The binder, a nanobody, covers a patch of Mollicutes thioredoxin made mostly of loops, with a little helix and strand at the edges. The surface mixes an exposed tryptophan, other nonpolar side chains and some acidic ones.

Target: MAEMIKVSTKAEFDKLISEGKTFVDFNATWCGPCKMQMPLVHMLSQKTEGVKFIDLDVDLVPEVAQQYQIMSIPTLMLFEEGKELKKNVGFMDPTKLDNFIK

Starting nanobody: QVQLVETGGGLVQAGGSLRLSCVASGGSASIYYLGWFRQAPGKERDFVAGINFREDKTYYQDSVKGRFTISRDNAKNTVYLQMNSLKPEDTAVYYCKAGVKPANPDEMARLVWGRGTLVTVSS

This is the structural model for those sequences.
Amino acid sequence: MAEMIKVSTKAEFDKLISEGKTFVDFNATWCGPCKMQMPLVHMLSQKTEGVKFIDLDVDLVPEVAQQYQIMSIPTLMLFEEGKELKKNVGFMDPTKLDNFIK
Amino acid sequence: QVQLVETGGGLVQAGGSLRLSCVASGGSASIYYLGWFRQAPGKERDFVAGINFREDKTYYQDSVKGRFTISRDNAKNTVYLQMNSLKPEDTAVYYCKAGVKPANPDEMARLVWGRGTLVTVSS
């Protein structure tokens, strides 16, 4: 079972995405659509094996958000072996989430 | 679109005080959140203080608690950072950042940064 990993540094983030498959939820605590998205991402993480799930707070780690040019939240990204595979800007319902991670 | 302008930076001796202002202008968007961040020479940009407009809740980095106070003007276009008991390690460019609800679409919040104001604290 995957659990959400809350990162606090760019170095920690870079290490996590460098190997295997990684799902990233760019969010902030004050963001309403992000609060709607998070439970769905948690449910996805509970049923998905072989994928690391990162909770990236754009206020706690602004340098990562800037590096990936995150200008709106939530933004959901999928990485494999350190490379971006997919990116979605805005809320994804459960059907879109299931398709996104495949 | 929302634009943010920081003012109030300058040179101050250790132990002194400054008040920074972040003035928001433009657009029909509503601000959910405004935060102050700082970037010291050669370092990453770091969170300082924030205010959530919907919950009236404030947040502080531990190293500034008790010394810095974030507040907003009732006119809703200006957020202040009162910085007391300043130390040389507070020297940085200070930026404000807003989380903004765009008129369309409703499924996200947009992030907007100001251009920064320099604070130098001399010993």

All structures and binding outcomes here are predictions, with no measurements behind them. Numbering runs sequentially along each chain, without an antibody scheme. Mutations are always in the binder, and each variant is compared with its parent, the best design so far.

## Y32→M + L111→I

Q: Does Y32→M + L111→I reduce the binder's affinity?

A: Yes, predicted affinity falls sharply. In the parent, CDR1's Y32 rests on target W30, while CDR3's L111 nestles among target W30, V58, M71 and I73 and forms a backbone hydrogen bond with M71. The variant has no reliable pose. Isoleucine branches nearer the backbone and may fit poorly, though the lost aromatic ring could also matter. Neither mutation is kept.

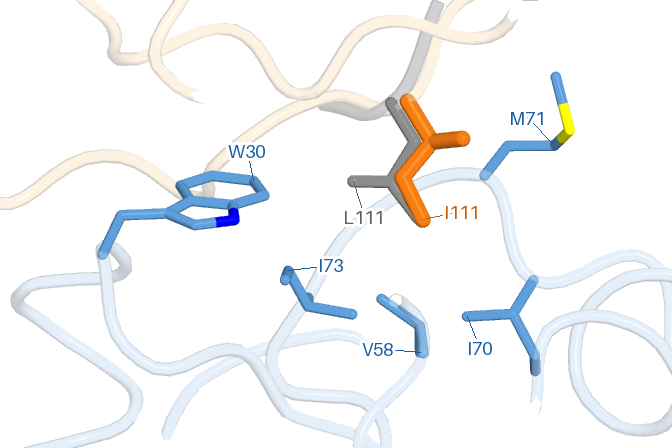
L111→I near target W30, M71 and I73, with the old side chain gray, the new one orange and target residues blue. Only one of the repeated predictions is pictured each time, with dashes for its possible hydrogen bonds; only those that persist from model to model count as bonds in the text.

## G99→Y + L111→V

Q: What would you expect from G99→Y + L111→V?

A: Expect much weaker binding, with no convincing docked structure. CDR3's G99 only grazes target W30 and may lack room for a ring, while valine may be too short to replace leucine. The parent stays.

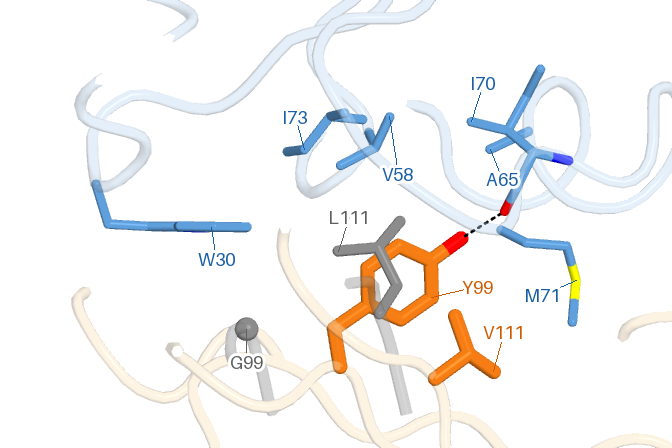
L111→V and G99→Y near target W30, V58, M71 and I73.

## K97→S + A109→V

Q: Does K97→S + A109→V reduce binding?

A: Yes, predicted binding drops steeply and the pose becomes uncertain. CDR3's K97 normally forms a salt bridge with target D59 and a hydrogen bond to the backbone of target V58. Serine is short and uncharged, a plausible cause, though A109 also changes beside target W30 and I73. Both are discarded.

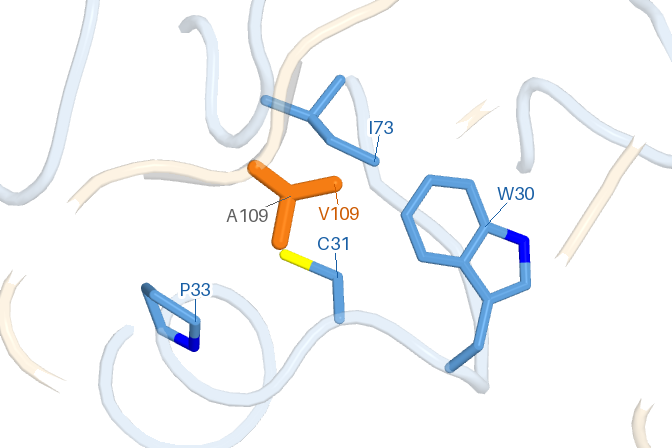
A109→V beside target W30, C31, P33 and I73.

## A109→I + R110→V

Q: How would you rate A109→I + R110→V?

A: Most likely beneficial. In CDR3, I109 retains alanine's contact with target W30 and backbone hydrogen bond to I73, and now reaches C31 and P33, probably covering more nonpolar surface. Position 110 only brushes target M71 and S72 either way. Binder E107 gains packing against target F91, while Y32, M108 and L111 each lose some. The pair shares the credit and becomes the parent.

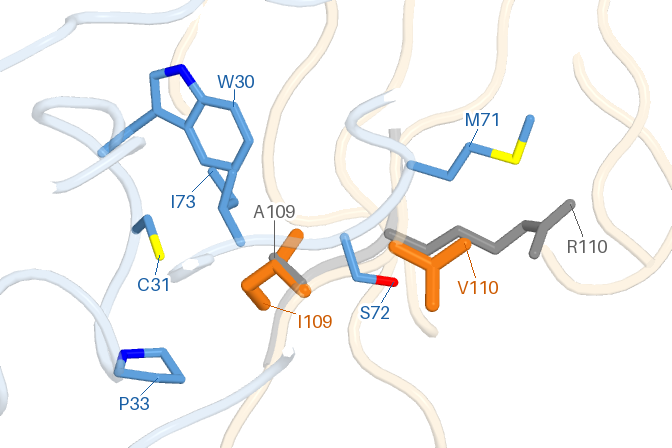
A109→I and R110→V with target W30, C31, P33, M71, S72 and I73.

## Y59→T + E107→D

Q: Does Y59→T + E107→D weaken or strengthen the grip?

A: It is predicted to strengthen it. Binder position 59, in CDR2, gives up faint contact with target T29 and W30. In CDR3, the shorter D107 stops packing against target F91 but keeps their backbone hydrogen bond, and binder M108 regains target S72. These shifts don't clearly explain the gain. Both mutations carry forward.

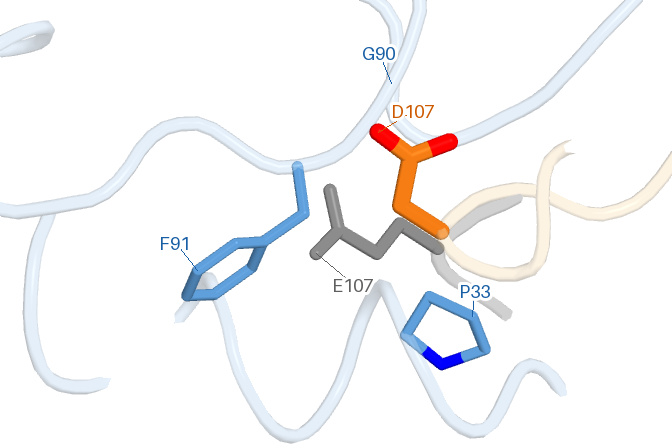
E107→D near target P33, G90 and F91.

## K97→N + I109→F

Q: Does K97→N + I109→F lower affinity?

A: Yes, modelled affinity plunges, and no dependable pose emerges. Asparagine cannot form the salt bridge with target D59, and phenylalanine may be too bulky for isoleucine's place against target W30, C31 and P33. The parent stands.

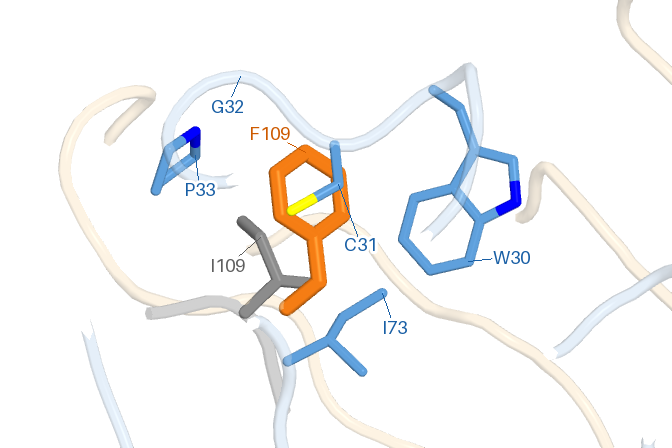
I109→F beside target W30, C31, P33 and I73.

## Y32→I + N52→E

Q: What would you expect from Y32→I + N52→E?

A: Expect stronger binding, probably. Y32 had drifted from target W30, and I32 restores nonpolar contact. CDR2's E52 leans on that ring just as asparagine did. Binder Y33 gains a hydrogen bond to target D59, while binder E55 loses a salt bridge with target K35. Better enclosure of the tryptophan may outweigh that loss. This is the new parent.

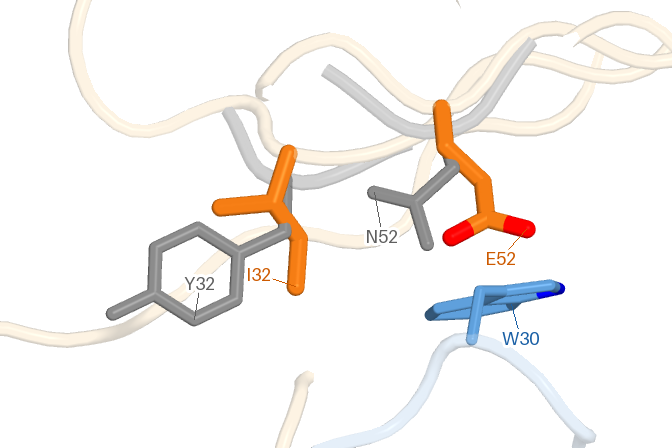
N52→E and Y32→I around target W30.

## Y33→W + D107→R

Q: Does Y33→W + D107→R reduce binding?

A: No, predicted binding holds. In CDR1, W33 still covers target W30 and touches D59, without tyrosine's hydrogen bond. Binder K97 also loses its bond to target V58. R107 reverses the charge yet keeps the backbone bond to target F91, suggesting that this side chain matters little. With no gain, the parent stays.

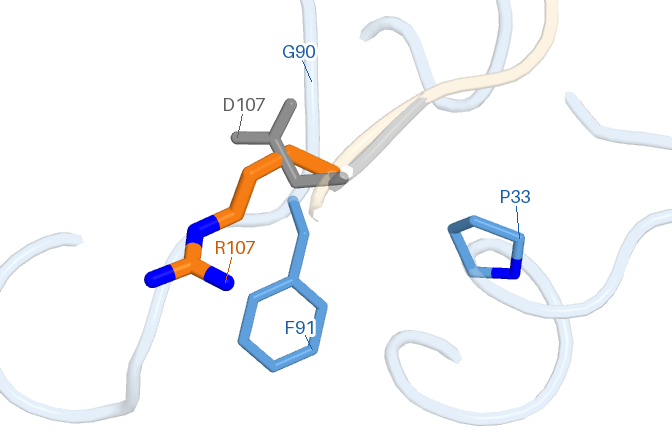
D107→R near target P33, G90 and F91.

## Y33→W + G99→P

Q: How would you rate Y33→W + G99→P?

A: Most likely very harmful, with no trustworthy pose. W33 was tolerated in the previous variant, so suspicion falls on proline. G99 hardly meets target W30, but its flexibility may let CDR3 adopt the shape it needs. The pair is dropped.

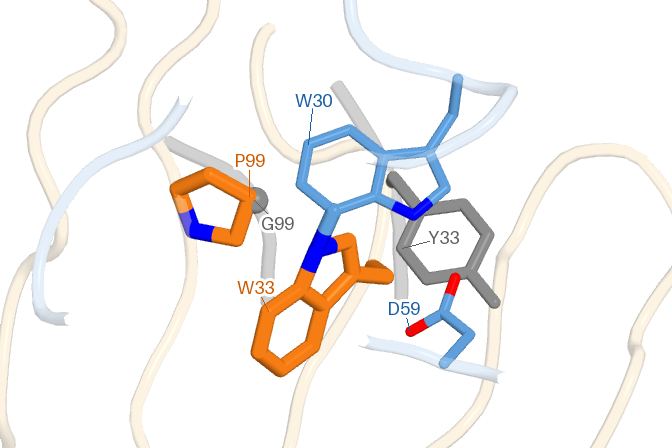
Y33→W and G99→P near target W30 and D59.

## D107→F + L111→R

Q: Does D107→F + L111→R weaken or strengthen the grip?

A: It weakens the predicted grip greatly, leaving the placement unresolved. Position 107 holds target F91 through its backbone and has accepted varied side chains. The likelier problem is arginine's charge among target W30, M71 and I73, a greasy pocket that suits leucine. Neither is kept.

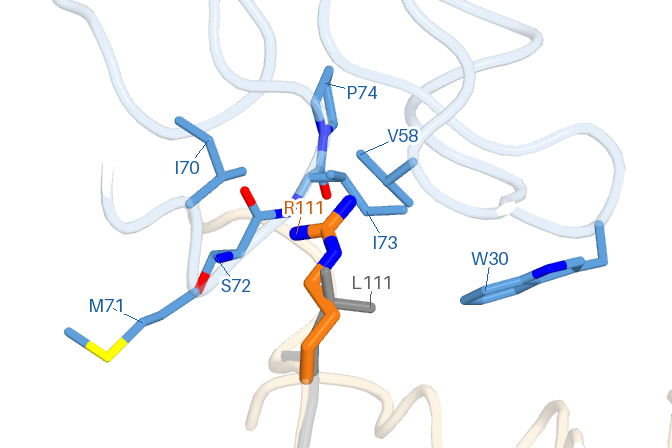
L111→R, overlaid on the parent's pose, among target W30, V58, M71 and I73.

## G99→K + I109→F

Q: Does G99→K + I109→F reduce affinity?

A: Yes, computed affinity falls sharply, without a settled pose. Both mutations add bulk near target W30, where glycine barely reaches and isoleucine already fits. Crowding could come from either. The parent remains.

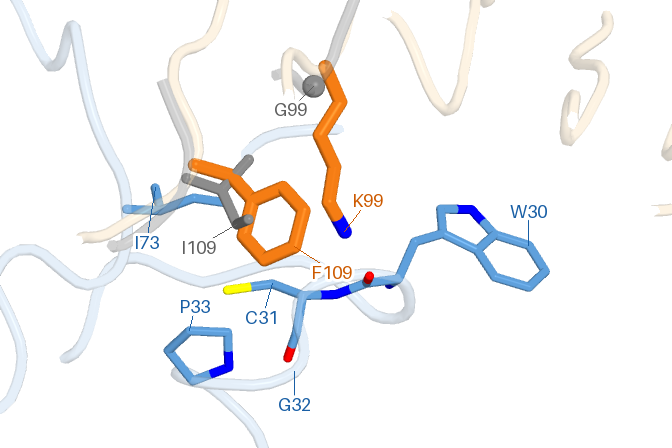
I109→F and G99→K near target W30, C31, P33 and I73.

## Y33→M + M108→V

Q: What would you expect from Y33→M + M108→V?

A: Expect weaker binding. M33 stays against target W30 but loses the hydrogen bond to D59. CDR3's M108 spans target S72, V89 and G90, whereas the shorter valine reaches only V89. Both losses may contribute, and the variant is set aside.

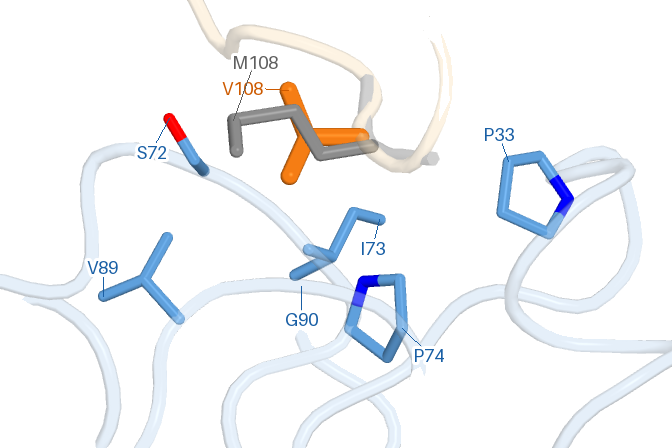
M108→V near target S72, V89 and G90.

## I109→L + L111→A

Q: Does I109→L + L111→A reduce binding?

A: Yes, predicted binding suffers badly, and no credible pose remains. Alanine probably leaves a cavity among target W30, M71 and I73, while leucine may match target C31 and P33 less well than isoleucine does. The parent stays.

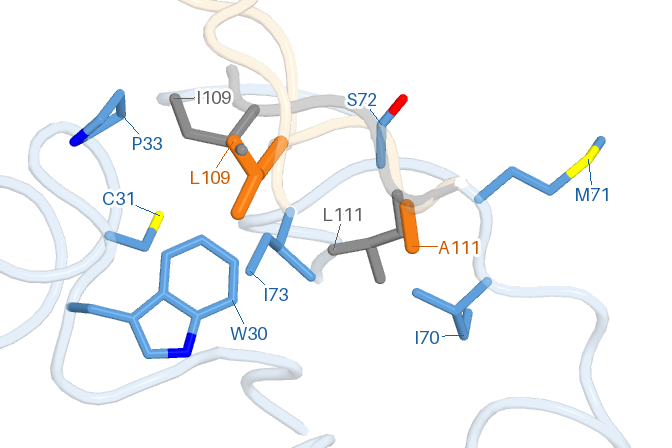
I109→L and L111→A, overlaid on the parent's pose, near target W30, P33, M71 and I73.

## E52→L + L111→M

Q: How would you rate E52→L + L111→M?

A: Most likely harmful. L52 still touches target W30. M111 keeps leucine's contacts and extends to target V58 and I70, but binder I32 leaves target W30 and binder K97 loses its bond to the V58 backbone. Extra reach may come at the neighbours' expense. Neither mutation carries forward.

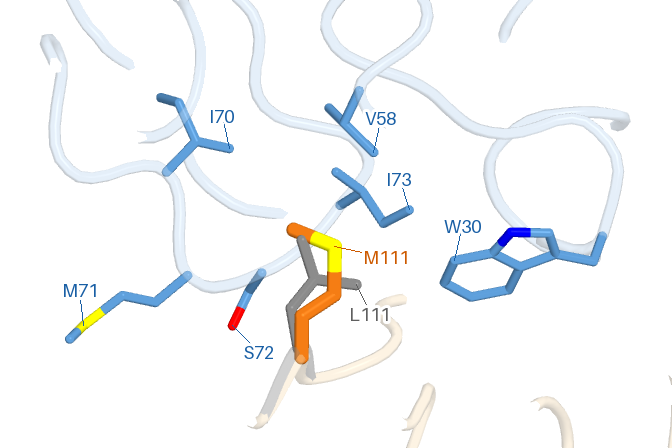
L111→M among target W30, V58, I70, M71 and I73.

## I32→H + Y33→L

Q: Does I32→H + Y33→L weaken or strengthen the grip?

A: It is predicted to weaken it greatly. The more polar H32 only skims target W30. L33 stays on that ring but cannot hydrogen-bond to target D59, and binder K97's bond to target V58 disappears. CDR1 seems to loosen at both positions, and the parent stands.

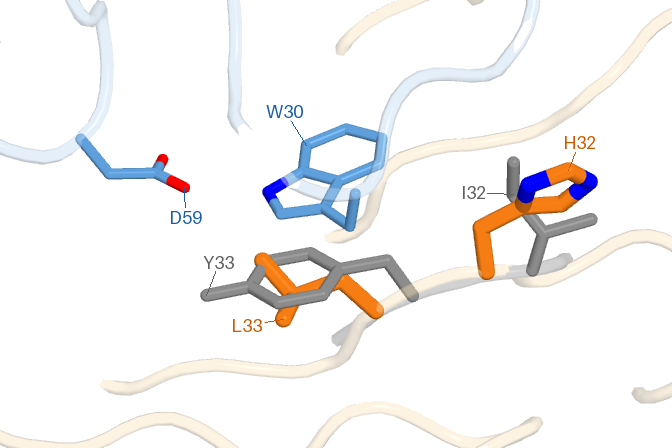
Y33→L and I32→H near target W30 and D59.

## D106→G + D107→G

Q: Does D106→G + D107→G lower affinity?

A: No, predicted affinity is steady. CDR3 position 106 trades slight contact with target P33 for slight contact with G90 and F91. G107 preserves the backbone bond to target F91, so both acidic side chains appear dispensable. The parent is retained.

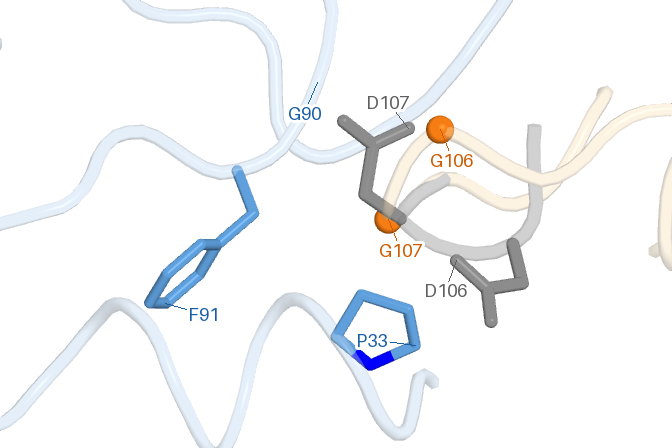
D107→G and D106→G near target P33, G90 and F91.

## Y33→H + M108→I

Q: What would you expect from Y33→H + M108→I?

A: Expect roughly unchanged binding. H33 packs against target W30 and hydrogen-bonds to it instead of D59. I108 keeps target S72 and V89 but loses G90, and binder D107's backbone bond to target F91 goes too. Histidine's new bond may offset these losses. The parent stays.

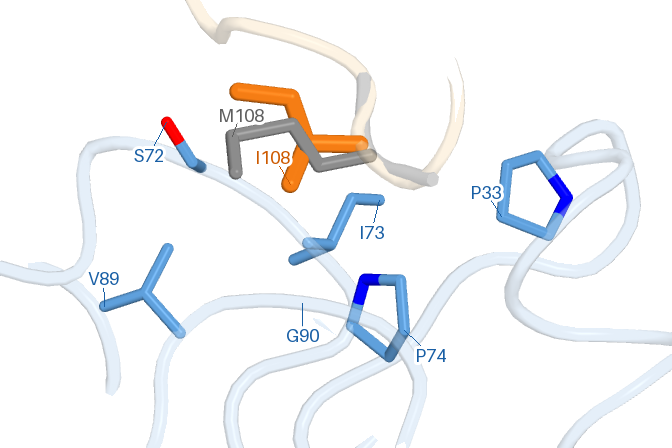
M108→I near target S72, V89 and G90.

## What this target wants

The best design carries Y32→I + N52→E + Y59→T + E107→D + A109→I + R110→V. It has a confidently modelled interface and is predicted to bind far better than the start.

Final nanobody: QVQLVETGGGLVQAGGSLRLSCVASGGSASIIYLGWFRQAPGKERDFVAGIEFREDKTTYQDSVKGRFTISRDNAKNTVYLQMNSLKPEDTAVYYCKAGVKPANPDDMIVLVWGRGTLVTVSS

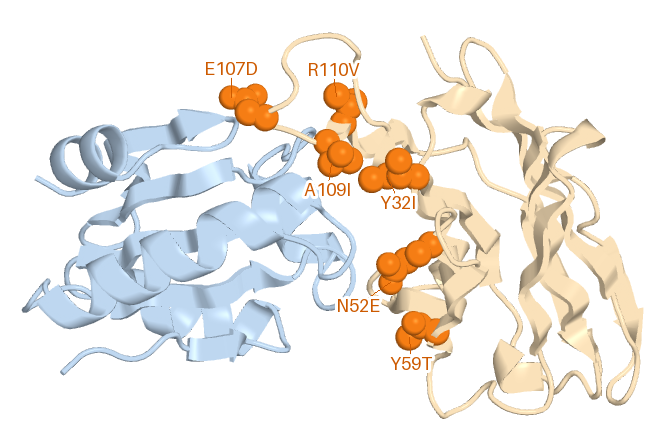
The final complex, with the target pale blue, the binder pale orange and side chains that differ from the start as orange spheres.

The predictions favor surrounding target W30 with binder I32, Y33, E52, I109 and L111. Isoleucine suits 109 and leucine suits 111, where the backbones also bond to target I73 and M71. Position 33 fares best with an aromatic ring, and 108 with methionine or isoleucine, which reach both target S72 and V89. Target D59 calls for the positive charge of binder K97, with framework F37 and F47 packed alongside. Binder positions 106 and 107 are permissive.

The predictions argue against replacing binder G99, K97 or L111, putting phenylalanine at 109, or using a nonaromatic residue at 33. Since every variant changes two positions, these preferences are inferred from pairs, and no mutation's effect is established alone.